Nanobody edits against a bacterial gamma-butyrobetaine hydroxylase-like domain

The target was a bacterial protein containing a gamma-butyrobetaine hydroxylase-like N-terminal domain, and the sequence used may represent just one domain of it.

Target sequence: MQAKSIQRTADGIQIEWQDGHLSVYTAEYLRRACPCAVCKEVPERVTTGFLPAADFSGRKIDILKATPVGWYALQFTFSDGHETGIYSYELLRGICLCAKCRSP

The site lay on helices and adjoining loops, spanning roughly target residues 26 to 44 and 90 to 104. The binder was a 120-residue nanobody with the usual three variable loops, CDR1 to CDR3. Residues are numbered sequentially along each chain, not by an antibody scheme.

Starting design: DVQLVESGGGLVQAGGSLGLSCAASGTISHYYLMGWYRQAPGKQREMVATSLSRGYIEYADSAKGRFTISRDNAKNTVYLQMNSLKPEDTAVYYCNYFDPYYHGHGANYWGQGTQVTVSS

Predicted structure:
Amino acid sequence: MQAKSIQRTADGIQIEWQDGHLSVYTAEYLRRACPCAVCKEVPERVTTGFLPAADFSGRKIDILKATPVGWYALQFTFSDGHETGIYSYELLRGICLCAKCRSP
Amino acid sequence: DVQLVESGGGLVQAGGSLGLSCAASGTISHYYLMGWYRQAPGKQREMVATSLSRGYIEYADSAKGRFTISRDNAKNTVYLQMNSLKPEDTAVYYCNYFDPYYHGHGANYWGQGTQVTVSS
């Protein structure tokens, strides 16, 4: 899975894939889908410490920066200071909520 | 492997309500997406509502204000309450489960679907 282009939108990012598909992600969705070890291990309501205390009490979250990691992933810096997640392109395509990305 | 059992669905008049349920069983991860997609006759399957096990919820524009997704993580079950139903909501509704971290490439499962028919 490879991205053709990655562009900022008003609410997050969009990715055009090599197959021509366009995925649109909000910053909040990407933040809640963070794959880092801490975020993966903590259930929804017990996500404590920096992440939920810093940001999700009604604050809008933004993506401040997106940095390539090798040829296979992106690292985002979020407005709540969180930047530890490595989002593979396979992951990003898989968490696209459109039905085409969910097809068998 | 994950098995999905959908229930609910049926025939309802416009303005009515239906509730759908989908229970996941098998090897269930702590981090997954579960939600509802639908396919009307002659149309492509589309997202209706989806929920991340960490509490993110997204609705299609057509569902906002009328449909509510909820989940019971202890039972690995997702629910879709559909209110103010319209004939255009007529479709087969599919439950989807996706674990993006299964063996580094993800695991994607679909239910068999349940028919929702809204008469005018």

All structures and outcomes were computed, with a score for the predicted interface deciding each comparison in place of an experiment. Each trial was made from the best design so far, called the working design, and compared with it.

Trial 1 changed the binder's Glu58 to His in CDR2. The starting design had no reliable placement on the target, so the glutamate had no known partners. The edit was predicted to be neutral and was not kept. His58 lay against the target's Leu97, a contact that brought no evident advantage.

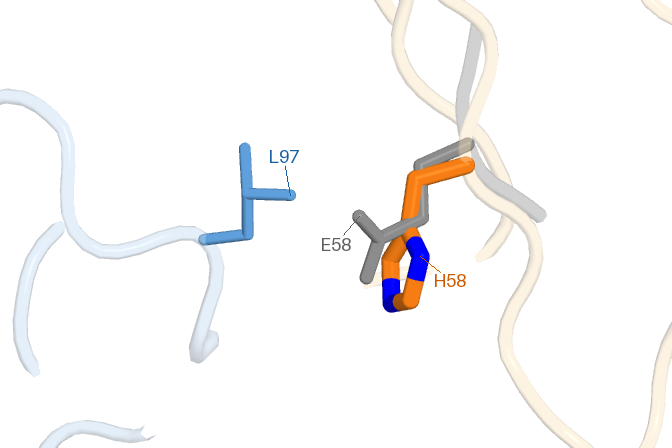
Glu58 to His beside target Leu97, with the old side chain in gray, the new one in orange and target residues in blue. The close-ups each come from a single predicted structure, whose polar contacts are dashed; a bond that most other predictions lack is treated as absent in the text.

Trial 2 combined Gly55 to Asn in CDR2 with Phe98 to Ala, Pro100 to Phe and Asn108 to Leu in CDR3, all positions without established contacts. The variant was predicted to bind worse. Its placement was also uncertain, leaving no way to trace the loss to one edit.

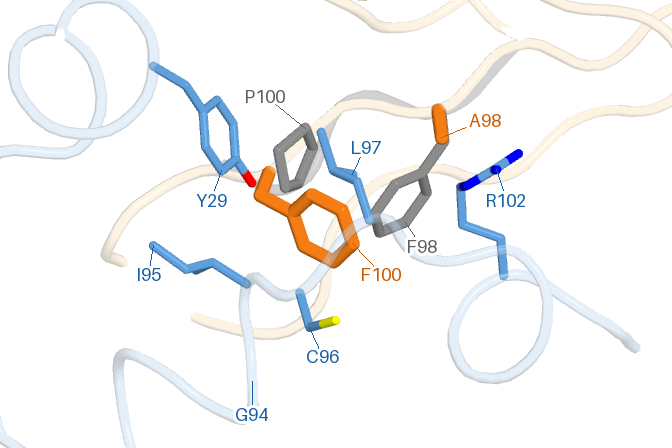
Pro100 to Phe and Phe98 to Ala near target Tyr29, Ile95, Leu97 and Arg102, with the old binder laid onto the new pose.

Trial 3 changed Tyr56 to Arg in CDR2, where the tyrosine's partners were unknown. This was predicted to diminish binding. An aromatic ring had given way to a flexible, positive side chain, but without a dependable pose the cause stayed open.

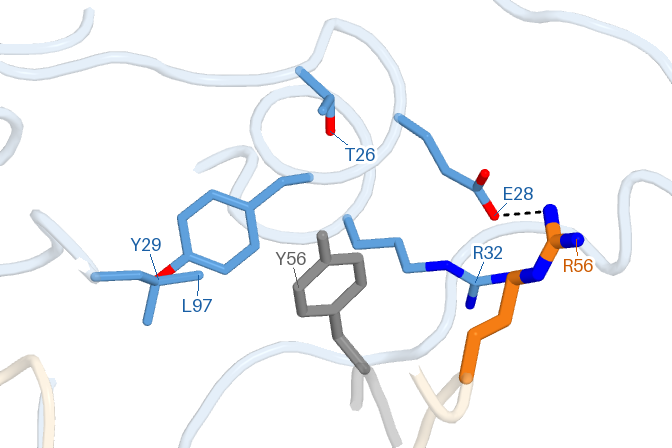
Tyr56 to Arg with target Thr26, Glu28, Tyr29, Arg32 and Leu97.

Trial 4 made Arg54 to Tyr and Tyr56 to Lys in CDR2, plus Phe98 to Tyr and Tyr101 to Trp in CDR3, again with no prior contacts to go on. The result was inferior by the score and still had no settled position. It echoed the previous loss with a positive residue at 56, although any of the edits could have contributed.

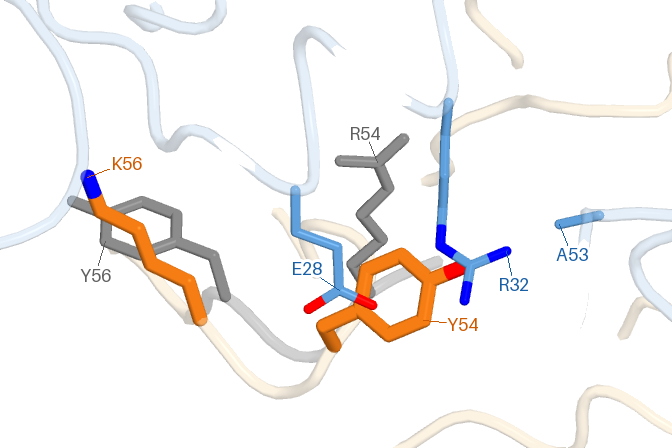
Arg54 to Tyr and Tyr56 to Lys near target Glu28, Arg32 and Ala53, with the old binder laid onto the new pose.

Trial 5 changed Leu52 to Phe in CDR2, the leucine having no assignable partner. The variant was predicted to bind better and became the working design. The binder now had a credible pose, with Phe52 against the target's Arg32. A flat ring can lie along an arginine side chain more broadly than leucine can, which may have helped seat the loop.

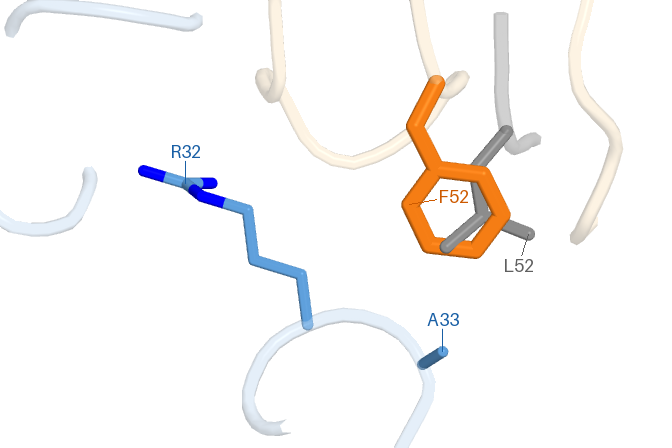
Leu52 to Phe with target Arg32 and Ala33.

Trial 6 changed the neighboring Ser51 to Tyr. The serine had made no consistent contact with the target. The edit was predicted to boost binding greatly and was carried forward. Tyr51 formed a hydrogen bond to the target's Glu44, probably because its longer side chain could carry a hydroxyl to the carboxylate. The binder's Tyr32 also bonded to and packed against Glu44, and its Leu33 met target Leu97, while its Phe98 left target Ile95. The gain may therefore have reflected a wider resettling of the interface.

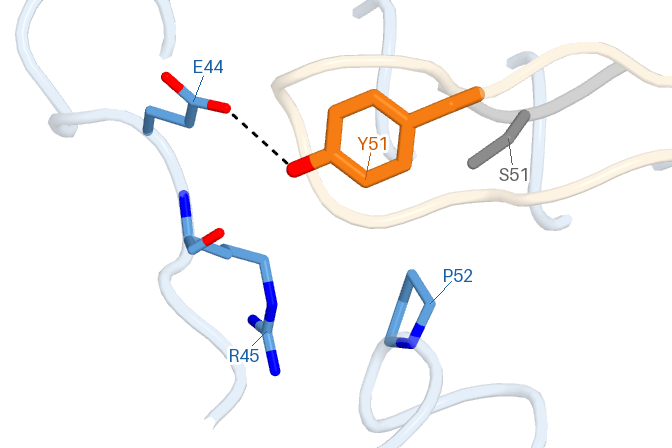
Ser51 to Tyr with target Glu44, Arg45 and Pro52.

Trial 7 paired Pro100 to Phe with Tyr101 to Asp in CDR3. The proline had rested on target Ile95, and the tyrosine on target Pro35, Lys40 and Leu91. The pair was predicted to be beneficial, and both edits entered the working design. Phe100 covered Ala33 as well as Ile95, whereas Asp101 only grazed Leu91. The binder's Tyr102 took over Pro35 and Lys40, though its Tyr32 stopped packing on Glu44 and its Phe98 left Gly94. Fuller coverage of a nonpolar patch was a plausible reason, but neither edit was tested alone.

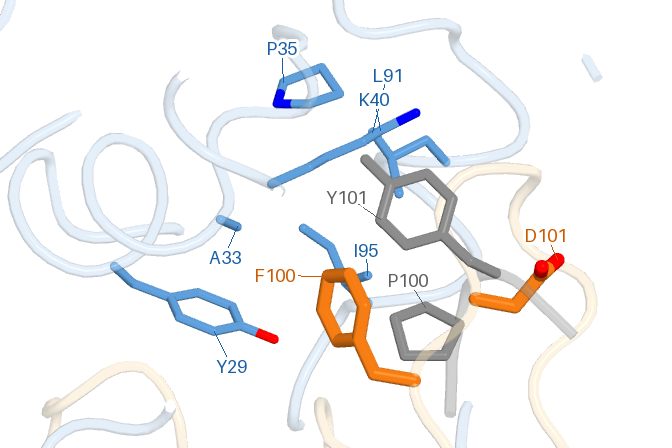
Tyr101 to Asp and Pro100 to Phe with target Ala33, Pro35, Lys40, Leu91 and Ile95.

Trial 8 changed His103 to Asn in CDR3, where the histidine had brushed target Glu90 and Leu91. Predicted binding was about the same, and the edit was set aside. Asn103 made a backbone-to-backbone hydrogen bond with Leu91, and the binder's Ile57 reached the target's Pro52. Such a bond largely replaces bonds to water, which may be why it added little.

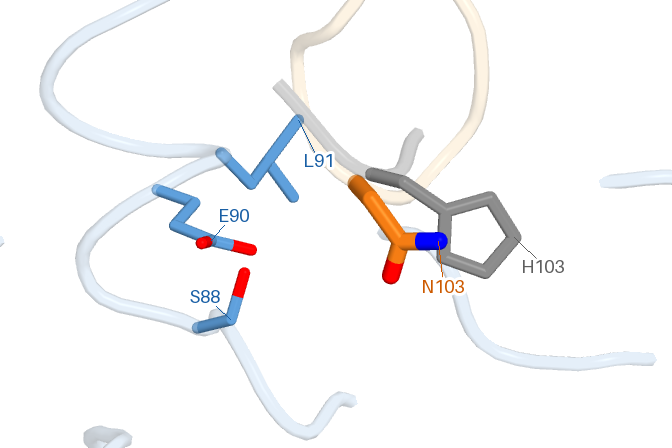
His103 to Asn with target Ser88, Glu90 and Leu91.

Trial 9 combined Glu58 to His with His103 to Asn. Glu58 had been lying against target Leu97, and His103 lightly touching Glu90 and Leu91. This variant was expected to be a weaker binder. His58 kept the Leu97 contact, Asn103 again bonded to the Leu91 backbone, and the binder's Asn96 met target Arg102. These contacts did not explain the decline.

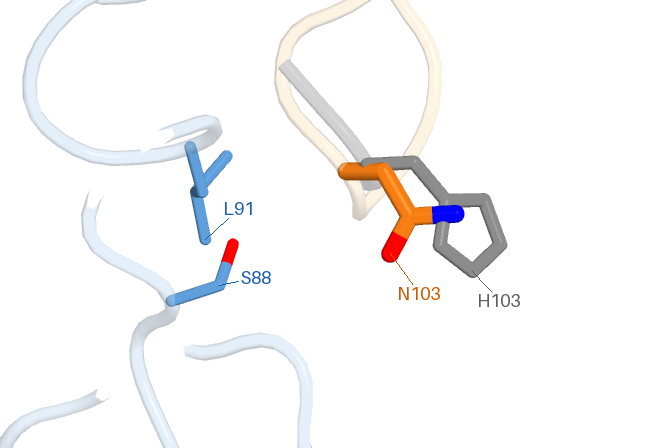
His103 to Asn with target Ser88 and Leu91.

Trial 10 made Phe52 to Ile in CDR2 and Tyr102 to Lys in CDR3. Phe52 by then sat against target Tyr29, Arg32 and Ala33, and Tyr102 against Pro35 and Lys40. The variant was predicted to bind far worse and could no longer be placed reliably. Both edits removed a packed ring, and the lysine may have been repelled by Lys40, but their effects could not be separated.

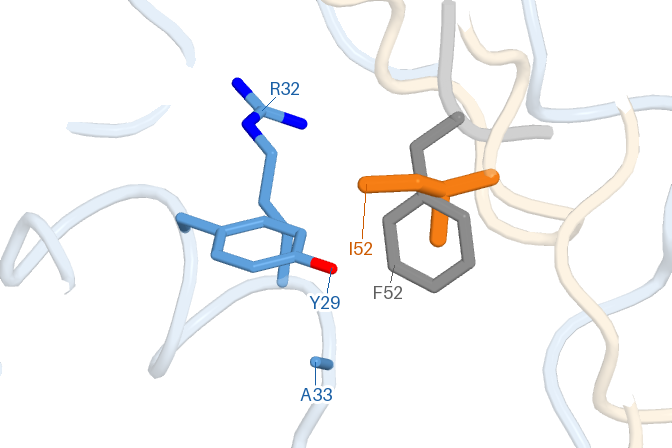
Phe52 to Ile with target Tyr29, Arg32 and Ala33.

Trial 11 joined Glu58 to His with Ala107 to Gly in CDR3. The glutamate had touched target Leu97, while the alanine had no regular partner. Together they were predicted to be deleterious. His58 stayed on Leu97, Gly107 remained unengaged, and the binder's Tyr102 added a contact with Leu91. Glycine might have loosened the loop, though the contacts offered no clear cause.

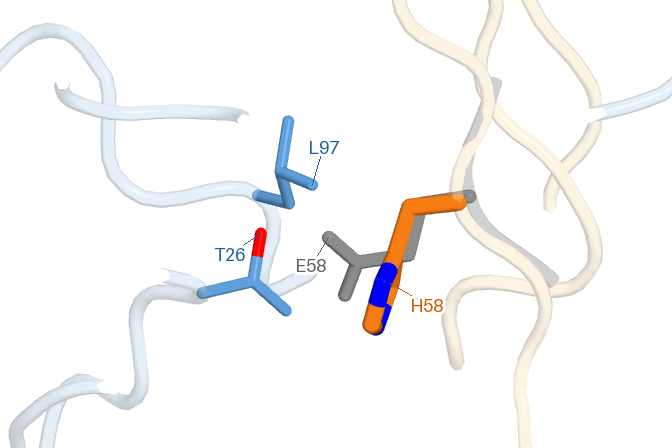
Glu58 to His with target Thr26 and Leu97.

Trial 12 changed Phe52 to Tyr, adding a hydroxyl to the ring that lay on target Tyr29, Arg32 and Ala33. The edit was predicted to diminish binding sharply, and the pose became uncertain. The spot probably had no room or bonding partner for the hydroxyl. Alongside the leucine and isoleucine variants, this suggested a snug fit for a plain aromatic ring.

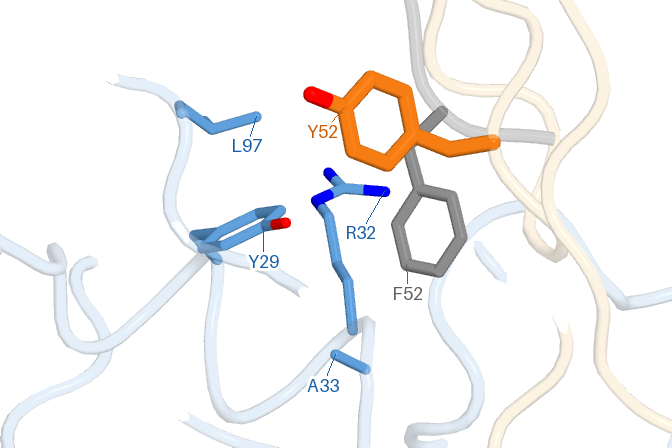
Phe52 to Tyr with target Tyr29, Arg32, Ala33 and Leu97.

Trial 13 made Tyr31 to Leu in CDR1, Glu58 to His in CDR2, and Asp101 to Leu and His103 to Asn in CDR3. Tyr31 had hydrogen-bonded to the backbone of target Lys40, and Glu58 had touched Leu97. Asp101 had skimmed Leu91, and His103 both Glu90 and Leu91. The combination was superior by the score and became the working design. Leu31 had no lasting contact, and the other new residues kept their predecessors' partners, so the contacts did not account for the gain. Since the edits at 58 and 103 had lost as a pair, one or both leucines presumably mattered, perhaps by removing a charge beside nonpolar Leu91.

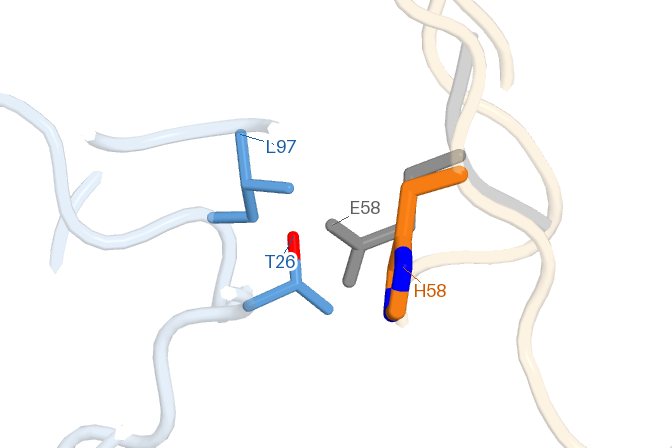
Glu58 to His, one of this trial's edits, with target Thr26 and Leu97.

Trial 14 combined Tyr32 to Leu in CDR1 with Phe98 to Tyr, Asn103 to Ser and Asn108 to Val in CDR3. Tyr32 had packed on target Glu44, and Asn103 had grazed Glu90 and Leu91. Phe98 and Asn108 had both rested on target Arg102, with Asn108 also bonding to its backbone. The variant was expected to be a much weaker binder and lacked a trustworthy pose. Valine has no side-chain group for hydrogen bonding, but that was only one of several possible causes.

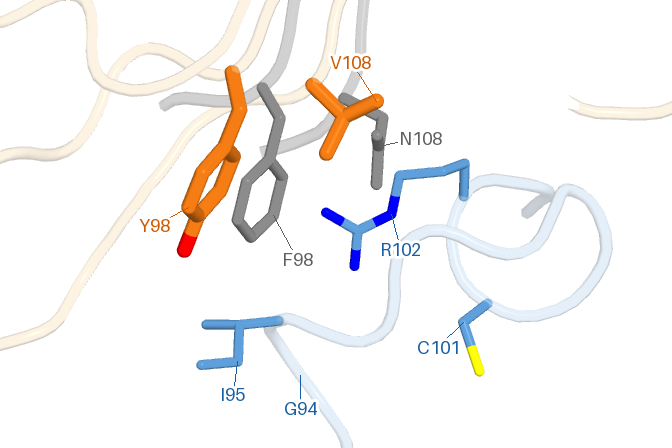
Phe98 to Tyr and Asn108 to Val near target Gly94, Ile95, Cys101 and Arg102, with the variant laid onto the earlier design's pose.

Trial 15 changed Tyr56 to Pro. The tyrosine had hydrogen-bonded to target Thr26 and packed against Glu28, Tyr29 and Arg32. The edit was predicted to be strongly deleterious. Pro56 made only glancing contact with Glu28 and Arg32. In CDR3, Phe100 lost target Leu91 and Tyr102 lost Pro35 and Lys40. New hydrogen bonds from the binder's His30 to the Lys40 backbone and from its Tyr37 to target Arg102 did not compensate, nor did Phe98 reaching Gly94. Proline lacks tyrosine's reach and hydroxyl and constrains the backbone, so an anchor was probably lost.

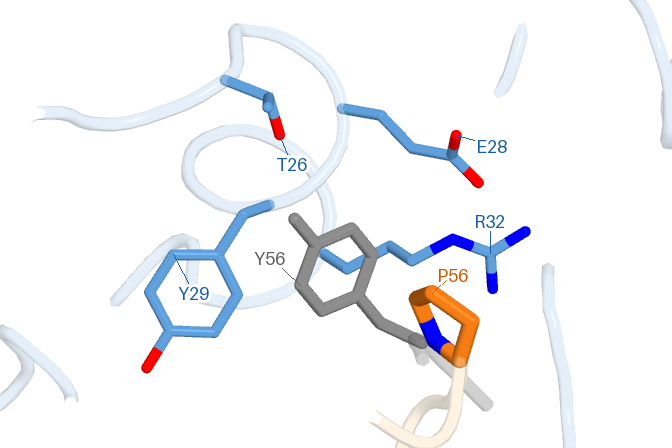
Tyr56 to Pro with target Thr26, Glu28, Tyr29 and Arg32.

Trial 16 paired Leu33 to Tyr in CDR1 with Tyr56 to Arg. Leu33 had touched target Tyr29 and Leu97, and Tyr56 had spanned Thr26, Glu28, Tyr29 and Arg32. The pair was predicted to bind much worse, with no convincing placement. Arg56 may have been repelled by Arg32, consistent with its earlier loss alone, and Tyr33 may have been too bulky.

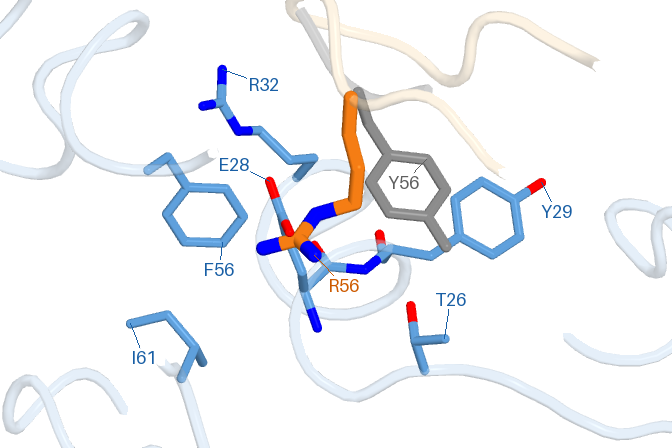
Tyr56 to Arg near target Thr26, Glu28, Tyr29 and Arg32, with the variant laid onto the earlier design's pose.

Trial 17 made Leu33 to Tyr, Ile57 to Pro in CDR2, and Phe100 to Val and Ala107 to Ser in CDR3. Leu33 had rested on target Tyr29 and Leu97, and Phe100 on Ala33, Leu91 and Ile95, while the other two had no steady partners. The variant was far inferior by the score and its pose was unresolved. Crowding at 33, a constrained backbone at 57 or thinner packing at 100 could each have been responsible.

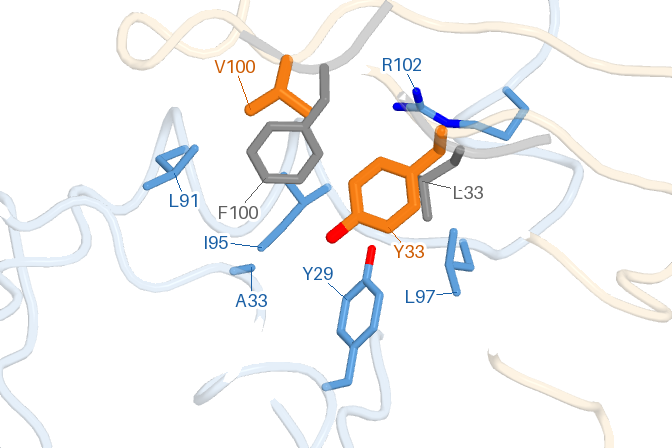
Leu33 to Tyr and Phe100 to Val with target Tyr29, Ala33, Leu91, Ile95 and Leu97.

Trial 18 changed Phe98 to Trp and Tyr102 to Leu in CDR3. Phe98 had packed on the target's Arg102, and the binder's Tyr102 on Pro35 and Lys40. The edits were predicted to diminish binding greatly. Both replacements kept those partners, but the binder's Leu33 left Tyr29 and its Phe100 left Leu91. Its Arg54 traded a hydrogen bond to the Val42 backbone for bonds to the Arg32 and Cys34 backbones, and its His105 met Glu90. The changed side-chain sizes may have disturbed the surrounding fit, though neither edit could be singled out.

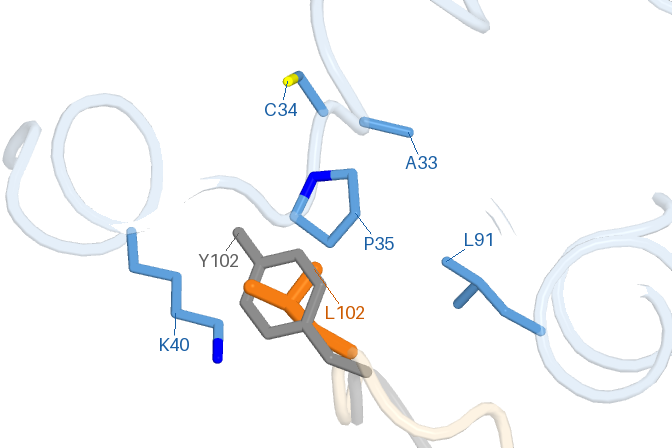
Tyr102 to Leu with target Ala33, Cys34, Pro35, Lys40 and Leu91.

Trial 19 changed Phe98 to Tyr alone, at the ring resting on target Arg102. The variant was expected to be a far weaker binder. Tyr98 touched Gly94 as well as Arg102, but the pose shifted. The binder's Phe100 came off Ala33 and Leu91, and its Arg54 lost the bond to Val42, despite hydrogen bonds gained from its His30 to the Lys40 backbone and its Tyr51 to Glu44. Accommodating the hydroxyl probably displaced more valuable contacts.

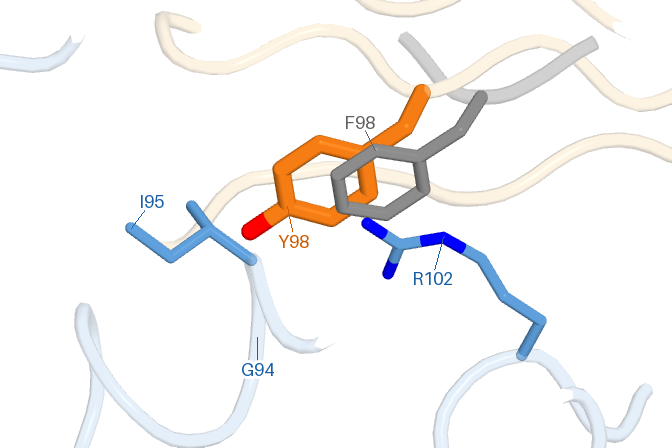
Phe98 to Tyr with target Gly94, Ile95 and Arg102.

The best design overall came from trial 13. It had a confidently modelled interface and was predicted to bind far better than the start. It carried Tyr31 to Leu, Ser51 to Tyr, Leu52 to Phe, Glu58 to His, Pro100 to Phe, Tyr101 to Leu (by way of Asp) and His103 to Asn.

Final design: DVQLVESGGGLVQAGGSLGLSCAASGTISHLYLMGWYRQAPGKQREMVATYFSRGYIHYADSAKGRFTISRDNAKNTVYLQMNSLKPEDTAVYYCNYFDFLYNGHGANYWGQGTQVTVSS

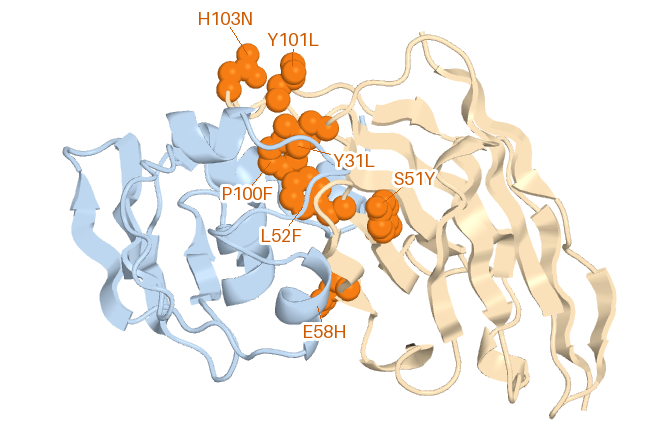
The whole final complex, with the target in pale blue, the binder in pale orange and side chains that differ from the start as orange spheres.

The predictions favored aromatic rings laid over the target's helices. In CDR2, that meant Phe52 on target Tyr29, Arg32 and Ala33, and Tyr56 packing alongside with a hydrogen bond to Thr26. The binder's Arg54 added bonds to the target backbone at Cys39 and Val42. Tyrosine was favored over serine at 51, although its bond to Glu44 did not persist in the final model, where the binder's Tyr32 and Ser53 packed on that residue.

In CDR3, the favored arrangement put Phe98 on target Arg102, Phe100 on Ala33, Leu91 and Ile95, and Tyr102 on Pro35 and Lys40. The binder's Leu33 and His58 covered target Leu97. Its Asn108 and framework Trp110 bonded to the Arg102 backbone, and its framework Tyr37 to the Leu97 backbone. Support for Leu33, Arg54, Phe100, Tyr102 and Asn108 was less direct, since they were only edited in combination.

The predictions argued most clearly against adding a hydroxyl to Phe52 or Phe98 and against proline or arginine at 56. They favored a closely fitting set of rings, and gave little reward for extra hydrogen bonds gained at the expense of that packing.